The target is the lysozyme inhibitor LprI-like N-terminal domain-containing protein from Erwiniaceae.

Target sequence: MKKIKFLLICSLVTCTGFSYASSKLPDILSNKEVDLCSSKFGDNNDECLSEISNKSELSLKQVYDQKLKNIESFDYNLWWMGSEEQKQQMITKFKASQKTWINYRDTFCQAAVTSAQSTHDLGKVTTSCILNMNERRIEEINFVNTNMTD

Starting binder: SGPDLDFPRRQIQAALNAKTPDHAIHMLLNVLGFLKFNKIWQDPDDPEDAKVIAEIEALQAEAKRYLAIFRAEAERLRNQ

Predicted starting complex, target first:
């Protein structure tokens, strides 16, 4: 059946898009709250950026602390064959995962902002990276579930 | 292990060599942000984290002293 090969070639030619240019920063380096700081204060936005960064970091810490408290207070006897040692391992690994993730976030954002090394833009893109990473981490922490019954 | 505290030390030294007081202020504010965020994730009841907290607090105090100096210099230059 030699005719089928011609149809595949023709369909590839129609897949070429026109414009892929975007004036927007990538998702990790762009954030609506950061854009508001820039629109309100122009180049004098350091205090605004600091405030939204602080709120974001405290929000992440509050979500983490609440989850840790839930893990620490959970009755491990509700797990099938649960033990105190198993619970302590969960607590230890949950704490360790957060410490490792904070270092990962900081290192990743430092690398990701390298191509935007202008004094006026660096604060914006760094803050955007931190805010966006924190938002995703909050979602990840919320997926940790103490109710692991079958 | 713990946070990279050589990074804020290098940035404080770089701020002291900045071309203008306003540039030094910007760099020092960024250092203080890094230190603040890393401090809140340390557990003061963990002896190793307590040492990191003490080191962070010493660096915060140093950066704040230089920040006050450069803010005064920036104000003086604006009033010339």
């Amino acid at each position: 059946m030699k005719k089928i090969k011609f149809l595949l070639i023709c369909s590839l030619v129609t897949c070429t898009g026109f414009s892929y240019a975007s004036s927007k920063l990538p998702d990790i380096l762009s954030n609506k709250e950061v854009d508001l700081c820039s629109s309100k204060f122009g180049d004098n936005n350091d205090e605004c950026l600091s405030e939204i960064s602080n709120k974001s970091e405290l929000s992440l810490k509050q979500v983490y602390d609440q989850k840790l408290k839930n893990i620490e207070s959970f009755d491990y006897n509700l797990w099938w064959m649960g033990s105190e040692e198993q619970k302590q391992q969960m607590i230890t690994k949950f704490k360790a995962s957060q410490k490792t993730w904070i270092n990962y976030r900081d290192t990743f954002c430092q690398a990701a902002v390298t191509s935007a090394q202008s004094t006026h833009d660096l604060g914006k893109v760094t803050t955007s990276c931190i805010l966006n990473m924190n938002e995703r981490r909050i979602e990840e922490i919320n997926f940790v579930n103490t109710n692991m019954t079958d | 292990s713990g946070p990279d505290l050589d990074f804020p030390r290098r940035q404080i030294q770089a701020a002291l060599n900045a071309k203008t007081p306003d540039h030094a202020i910007h760099m020092l504010l960024n250092v203080l942000g890094f230190l603040k965020f890393n401090k809140i994730w340390q557990d003061p009841d963990d002896p190793e984290d307590a040492k990191v907290i003490a080191e962070i607090e010493a660096l915060q105090a140093e950066a704040k002293r230089y920040l006050a100096i450069f803010r005064a210099e920036a104000e003086r230059l604006r009033n010339q």

All structures and binding changes here were predicted by computation, and none was confirmed by measurement.

The first mutant, with leucine in place of the binder's Trp41, was predicted to bind far less tightly than the start. From helix 2, the tryptophan had hydrogen-bonded to the target's Glu57 and nestled against Leu60, Lys61, Tyr64, Gln98 and Ile102. Leucine, smaller and without a side-chain hydrogen-bond donor, gave no reliable docking arrangement. The start remained the baseline.

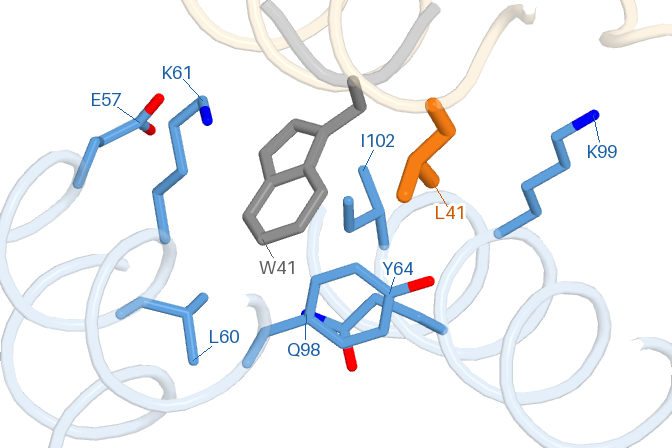
Leucine in place of Trp41 near target Glu57, Tyr64 and Ile102, with the old side chain gray, the new one orange and target residues blue. In every panel, a dashed line is a polar contact in that particular model; the discussion ignores those that don't recur across predictions.

With tryptophan in place of Phe7 and leucine in place of Met27, modelled binding outperformed the baseline. On helix 1, Trp7 rested against the target's Gln110, where phenylalanine had made no lasting contact, and on helix 2, Leu27 grazed the target's Gln117 and Leu122. Binder His23 and Asn30 gained packing on target Ser118 and Leu122, while binder His26 lost its hydrogen bond to Asp46. Neither swap could be credited alone, and both were kept.

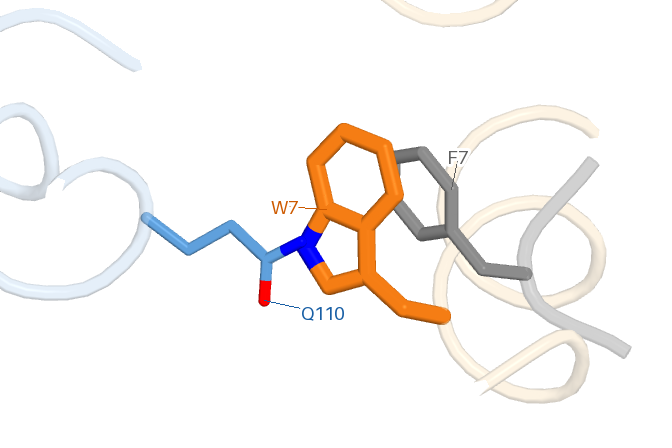
Tryptophan in place of Phe7, with target Gln110.

Next came glutamine in place of His26 and methionine in place of Asn30, which beat the baseline in predicted binding. On helix 2, Gln26 traded histidine's packing on the target's His120 for hydrogen bonds to the backbone of Thr119 and His120. Met30 kept the contact with target Leu122 and also reached Thr126, as suits a longer, greasier side chain. Both swaps were carried forward.

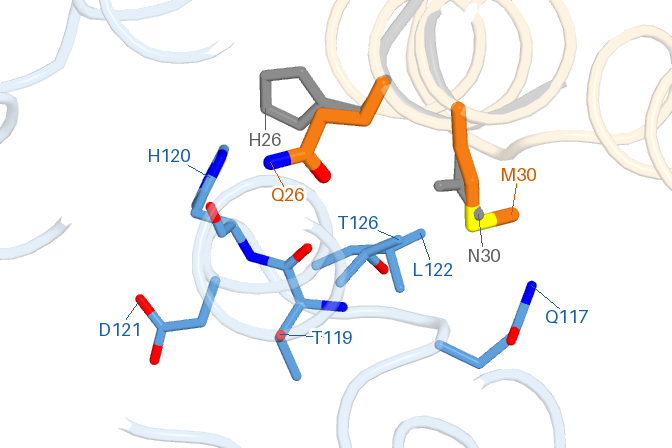
Glutamine in place of His26 and methionine in place of Asn30, with target Thr119, His120, Leu122 and Thr126.

Isoleucine in place of Leu27 was expected to leave binding about as tight. Both isomers only brushed the target's Gln117 and Leu122, so their branching probably mattered little. Leucine stayed.

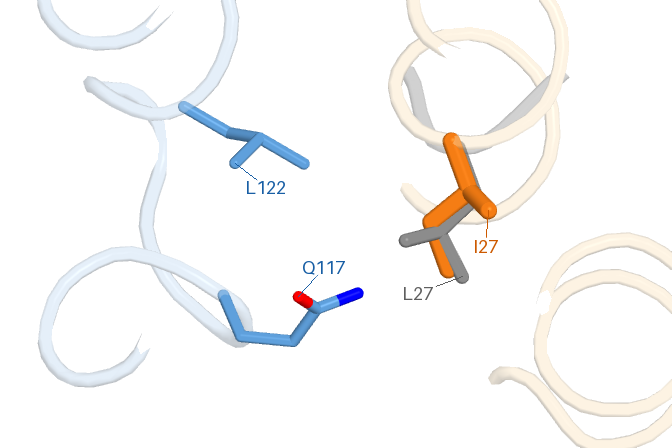
Isoleucine in place of Leu27, with target Gln117 and Leu122.

With valine in place of Ser1, computed binding paralleled the baseline. This loop residue hydrogen-bonded to the target's Asn103 through backbone atoms, a link that survived the change of side chain. Binder Gln11 lost a hydrogen bond to target Gln117 at no apparent cost. The swap was not kept.

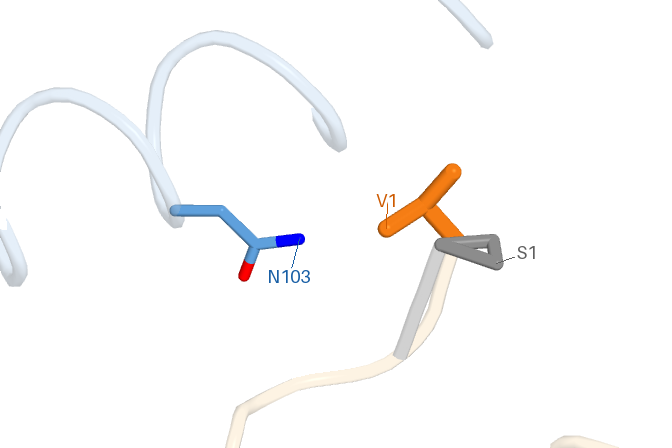
Valine in place of Ser1, with target Asn103.

A mutant carrying phenylalanine in place of Lys36 roughly matched the baseline in predicted binding. On helix 2, a hydrogen bond to the target's Asn54 gave way to packing against Asn54 and Leu58, perhaps an even trade. Binder Phe37 shifted its packing from Asn54 to Ile130, and binder Ile40 picked up Glu57. Lysine was retained.

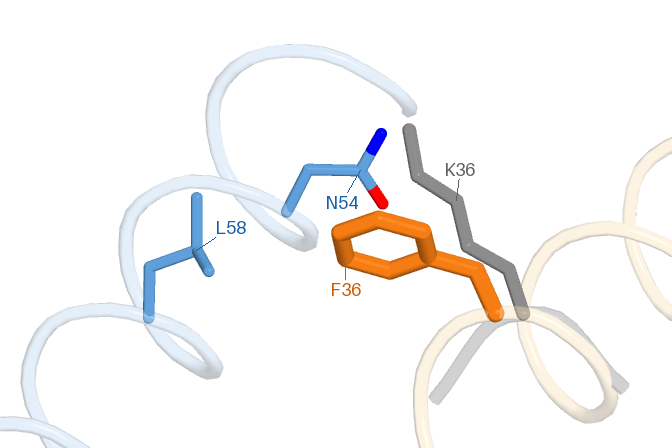
Phenylalanine in place of Lys36, with target Asn54 and Leu58.

Serine in place of Gln26 was predicted to loosen binding. The hydrogen bonds to the target's backbone at Thr119 and His120 disappeared, leaving only a glancing contact with Asp46. Serine was probably too short to reach that loop, and glutamine stayed.

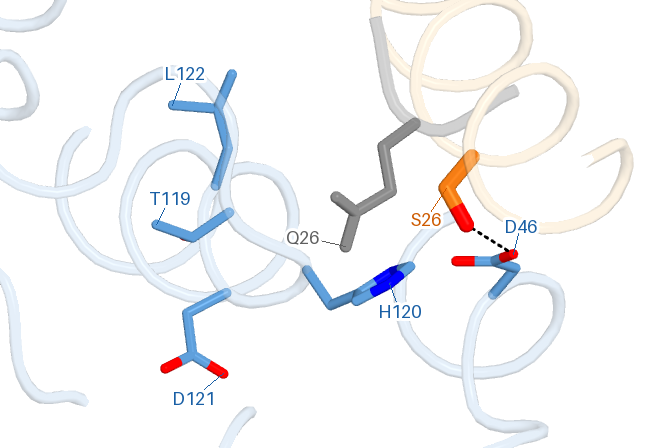
Serine in place of Gln26, with target Asp46, Thr119 and His120.

With histidine in place of Trp7 and threonine in place of Trp41, modelled binding fell far below the baseline. The binder could no longer be placed with confidence, and the pair was dropped. Losing Trp7's packing on the target's Gln110 may have contributed, but the first mutant suggested that removing the large ring at position 41 was enough.

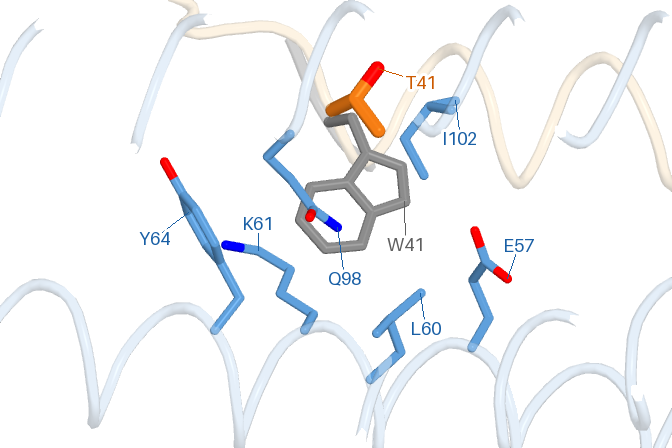
Threonine in place of Trp41, laid onto the earlier design's pose, with target Glu57, Tyr64 and Ile102.

The binder carrying arginine in place of Ile40 and leucine in place of Trp41 greatly underperformed the baseline in computed binding. Both original residues had leaned on the target's Lys61, and no trustworthy complex emerged without them. Leucine at 41 had already done similar damage alone, so arginine's effect remained unknown. Neither was kept.

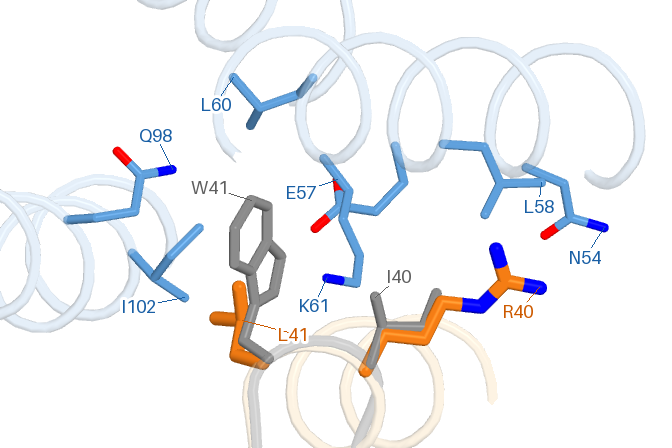
Arginine in place of Ile40 and leucine in place of Trp41, laid onto the earlier design's pose, with target Glu57, Leu58 and Lys61.

Arginine in place of Phe37 was predicted to make binding far tighter. On helix 2, phenylalanine had lain against the target's Ser53, Asn54 and Glu57, whereas arginine lay along Glu57 and Ile130. Its positive charge plausibly suited the acidic Glu57, although no salt bridge appeared and the target's like-charged Arg105 was close.

Elsewhere, binder Ile40 gained packing on Glu57, and binder Lys36 went from hydrogen-bonding with Asn54 to resting against it. The binder's Gln26 lost its bond to target His120, and its Met30 lost contact with target Thr126. This mutant became the baseline.

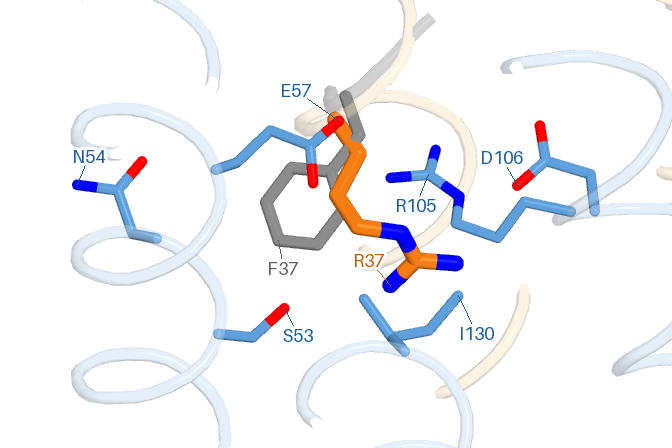
Arginine in place of Phe37, with target Glu57, Arg105 and Ile130.

With threonine in place of Arg71, predicted binding stayed about level. The swap removed a salt bridge from helix 3 to the target's Asp46 and put nothing in its place, suggesting that the bridge added little. The baseline was unchanged.

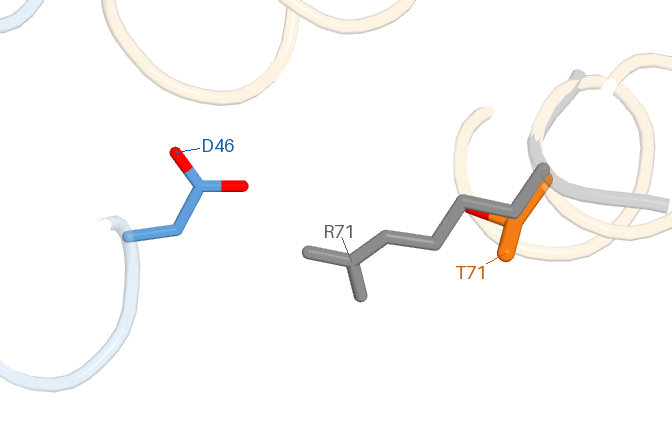
Threonine in place of Arg71, with target Asp46.

A mutant with serine in place of Trp7 and tyrosine in place of Lys36 underperformed the baseline in modelled binding. Ser7 hydrogen-bonded to the target's Gln110 instead of packing there, while Tyr36 touched the target's Asn54 as lysine had. Binder Met30 regained Thr126, and Arg71's salt bridge broke. Since an aromatic ring at 36 had been tolerated earlier, the lost tryptophan surface seemed the likelier cause, though it was not isolated. Both swaps were dropped.

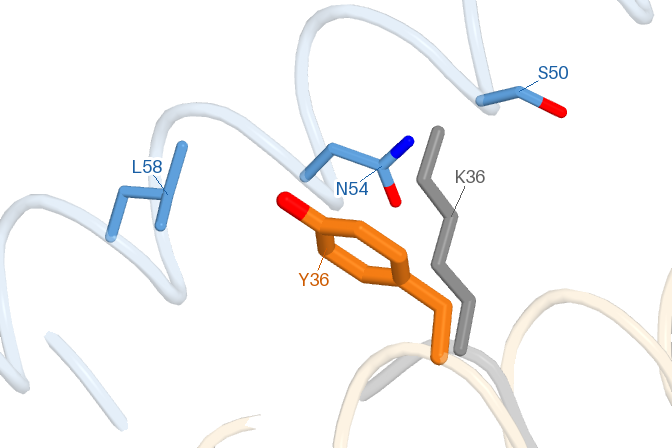
Tyrosine in place of Lys36, with target Ser50, Asn54 and Leu58.

Phenylalanine in place of Gln11, together with asparagine in place of Arg37, was expected to weaken binding. Phe11, on helix 1, reached the target's Leu122, where glutamine had only skimmed Gln117. Asn37 hydrogen-bonded to target Ser53 and Asn54 and still touched Glu57, and binder Gln26 and Met30 gained packing. Those gains apparently could not offset losing the charge at 37, its contact with target Ile130 and Arg71's salt bridge. The baseline stood.

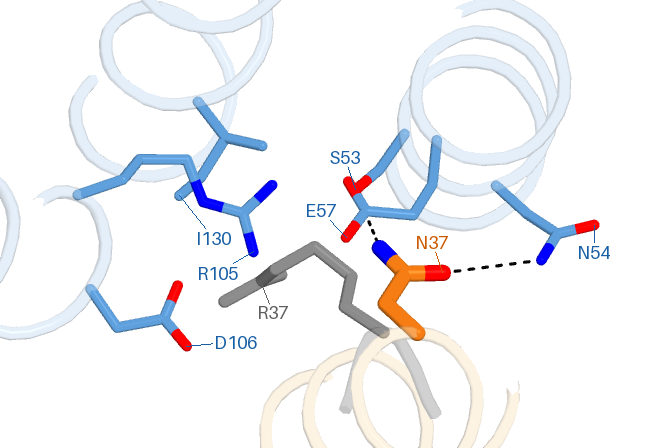
Asparagine in place of Arg37, with target Ser53, Asn54 and Glu57.

With glutamate in place of Asp22 and tyrosine in place of Arg37, computed binding trailed far behind the baseline. Position 22, on helix 2, lost a faint contact with the target's His120. Tyr37 met the target's Glu57 and Ile130 as arginine had, and binder Lys36 recovered its hydrogen bond to Asn54. The contacts alone did not explain the drop, which may have reflected the added negative charge and lost positive one. Neither swap was adopted.

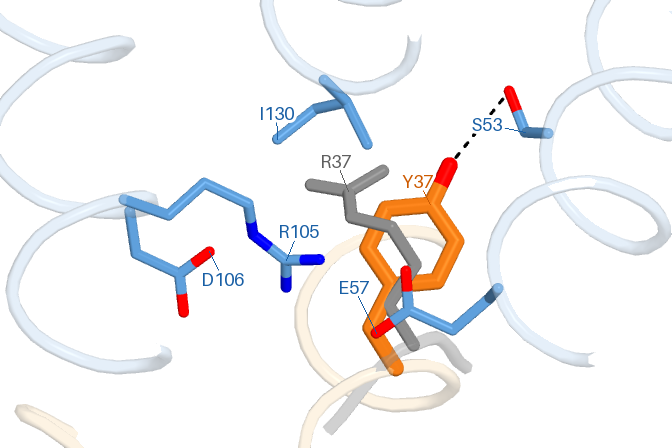
Tyrosine in place of Arg37, with target Glu57, Arg105 and Ile130.

The binder carrying glutamine in place of His23 and aspartate in place of Gln26 about matched the baseline in predicted binding. Position 23, on helix 2, exchanged a hydrogen bond to the target's Gln117 backbone for a light touch on Ser118. Gln26 by now only grazed the target loop around Thr119 and His120, and aspartate did likewise, so there was probably little to lose. The pair was set aside.

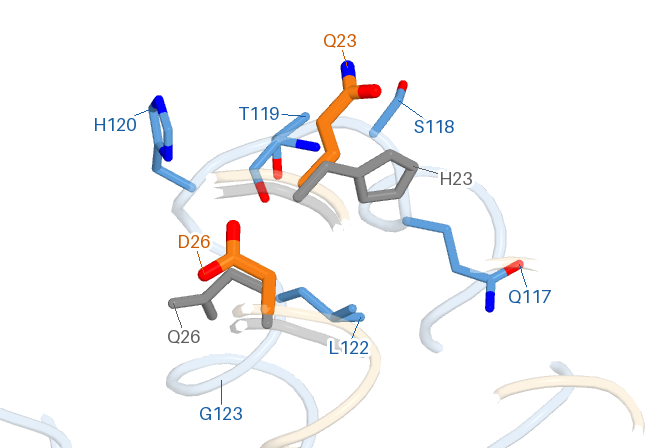
Glutamine in place of His23 and aspartate in place of Gln26, with target Gln117, Ser118, Thr119 and His120.

Leucine in place of Met30 and lysine in place of Arg37 were predicted to leave binding about as tight. Leu30 held on to the target's Leu122 and added Thr126. Binder Gln26 gained contacts with Thr119 and Leu122, while binder Lys36 slipped off Asn54. Lys37 lay against target Glu57 and Ile130 like arginine, consistent with a preference for a long, positive side chain. The baseline was retained.

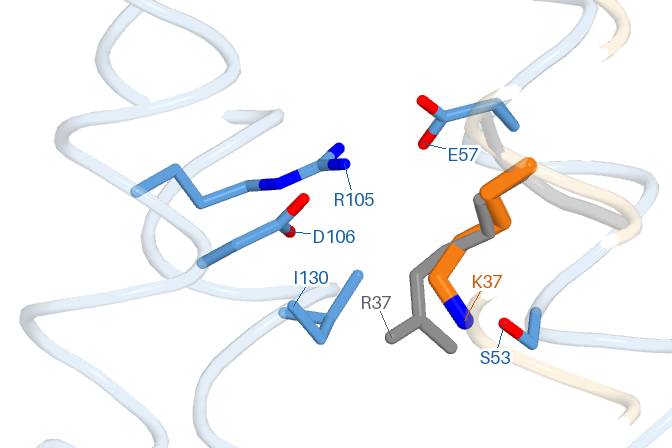
Lysine in place of Arg37, with target Glu57, Arg105 and Ile130.

With serine in place of Gly2 and histidine in place of Gln11, modelled binding paralleled the baseline. Ser2, in the opening loop, turned a slight contact with the target's Asn103 into a backbone hydrogen bond, while His11 gave up a marginal contact with target Gln117. Both positions seemed peripheral, and neither swap was kept.

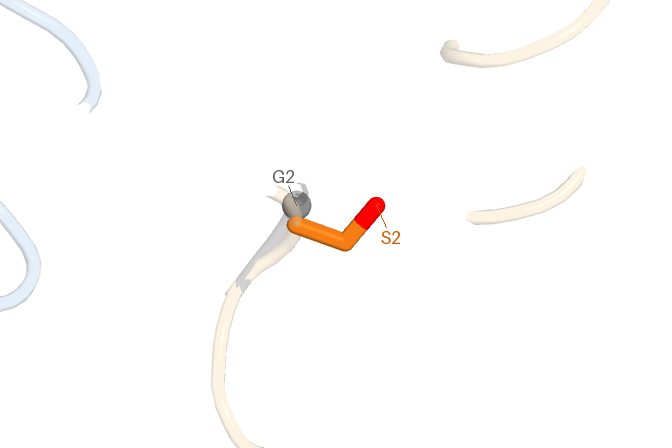
Serine in place of Gly2, with no target residue close enough to draw.

A mutant carrying tyrosine in place of Phe34 and valine in place of Arg37 fell far short of the baseline in computed binding. Either ring at 34, on helix 2, sat against the target's Asp106. Val37 still touched target Glu57 but lost Ile130, while binder Gln26 gained packing on His120. Short, uncharged valine was the likelier culprit, though tyrosine could not be cleared. Both were discarded.

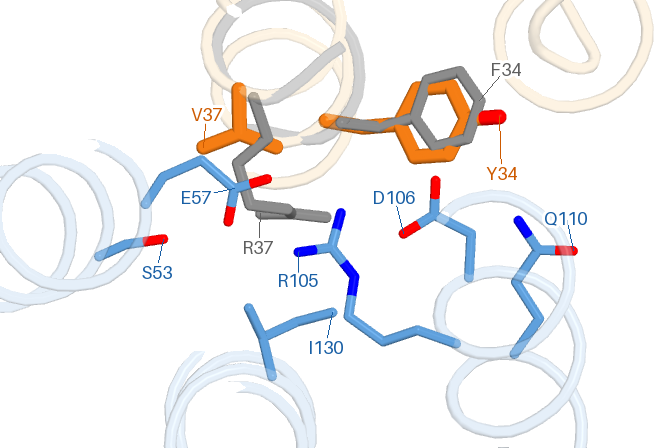
Tyrosine in place of Phe34 and valine in place of Arg37, with target Glu57, Asp106 and Ile130.

Glutamine in place of Arg37 and leucine in place of Arg71 were expected to leave binding less tight. Gln37 hydrogen-bonded to the target's Ser53 and kept Glu57 but not Ile130. Leu71 lost the salt bridge to target Asp46, and binder Lys36 left Asn54. Because removing that bridge had earlier made little difference, the neutral residue at 37 was probably responsible. The pair was not kept.

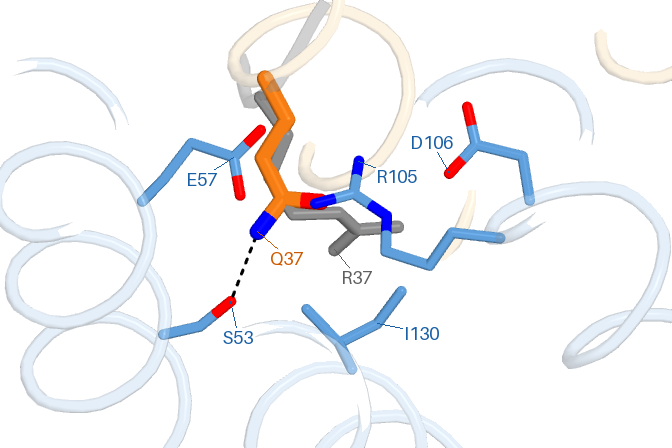
Glutamine in place of Arg37, with target Ser53, Glu57 and Ile130.

The best design overall carried Trp7, Gln26, Leu27, Met30 and Arg37. It was predicted to bind far better than the start, with a confidently modelled interface.

Final binder: SGPDLDWPRRQIQAALNAKTPDHAIQLLLMVLGFLKRNKIWQDPDDPEDAKVIAEIEALQAEAKRYLAIFRAEAERLRNQ

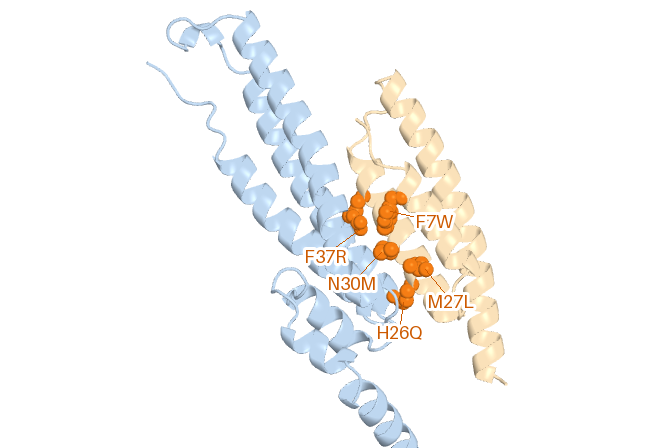
The final complex, with the target pale blue, the binder pale orange and side chains that differ from the start as orange spheres.

Against this target, the predictions favored an interface carried by the binder's helix 2, above all by positions 41 and 37. Tryptophan at 41 combined a hydrogen bond to the target's Glu57 with broad packing on Leu60, Lys61, Tyr64, Gln98 and Ile102. Position 37 did best with a long, positive side chain along target Glu57 and Ile130, either arginine or, in one paired swap, lysine. Binder Leu29, Phe34, Asn38 and Ile40 also made contacts, but none was varied alone.

On less direct evidence, the predictions favored a large aromatic at binder position 7 against target Gln110, and a hydrophobic side chain at 30 against target Leu122. Binder positions 1, 27, 36 and 71 tolerated the single swaps tried. The changes to avoid were replacing Trp41 with something smaller, leaving position 37 uncharged even in exchange for new hydrogen bonds, and shortening Gln26 to serine.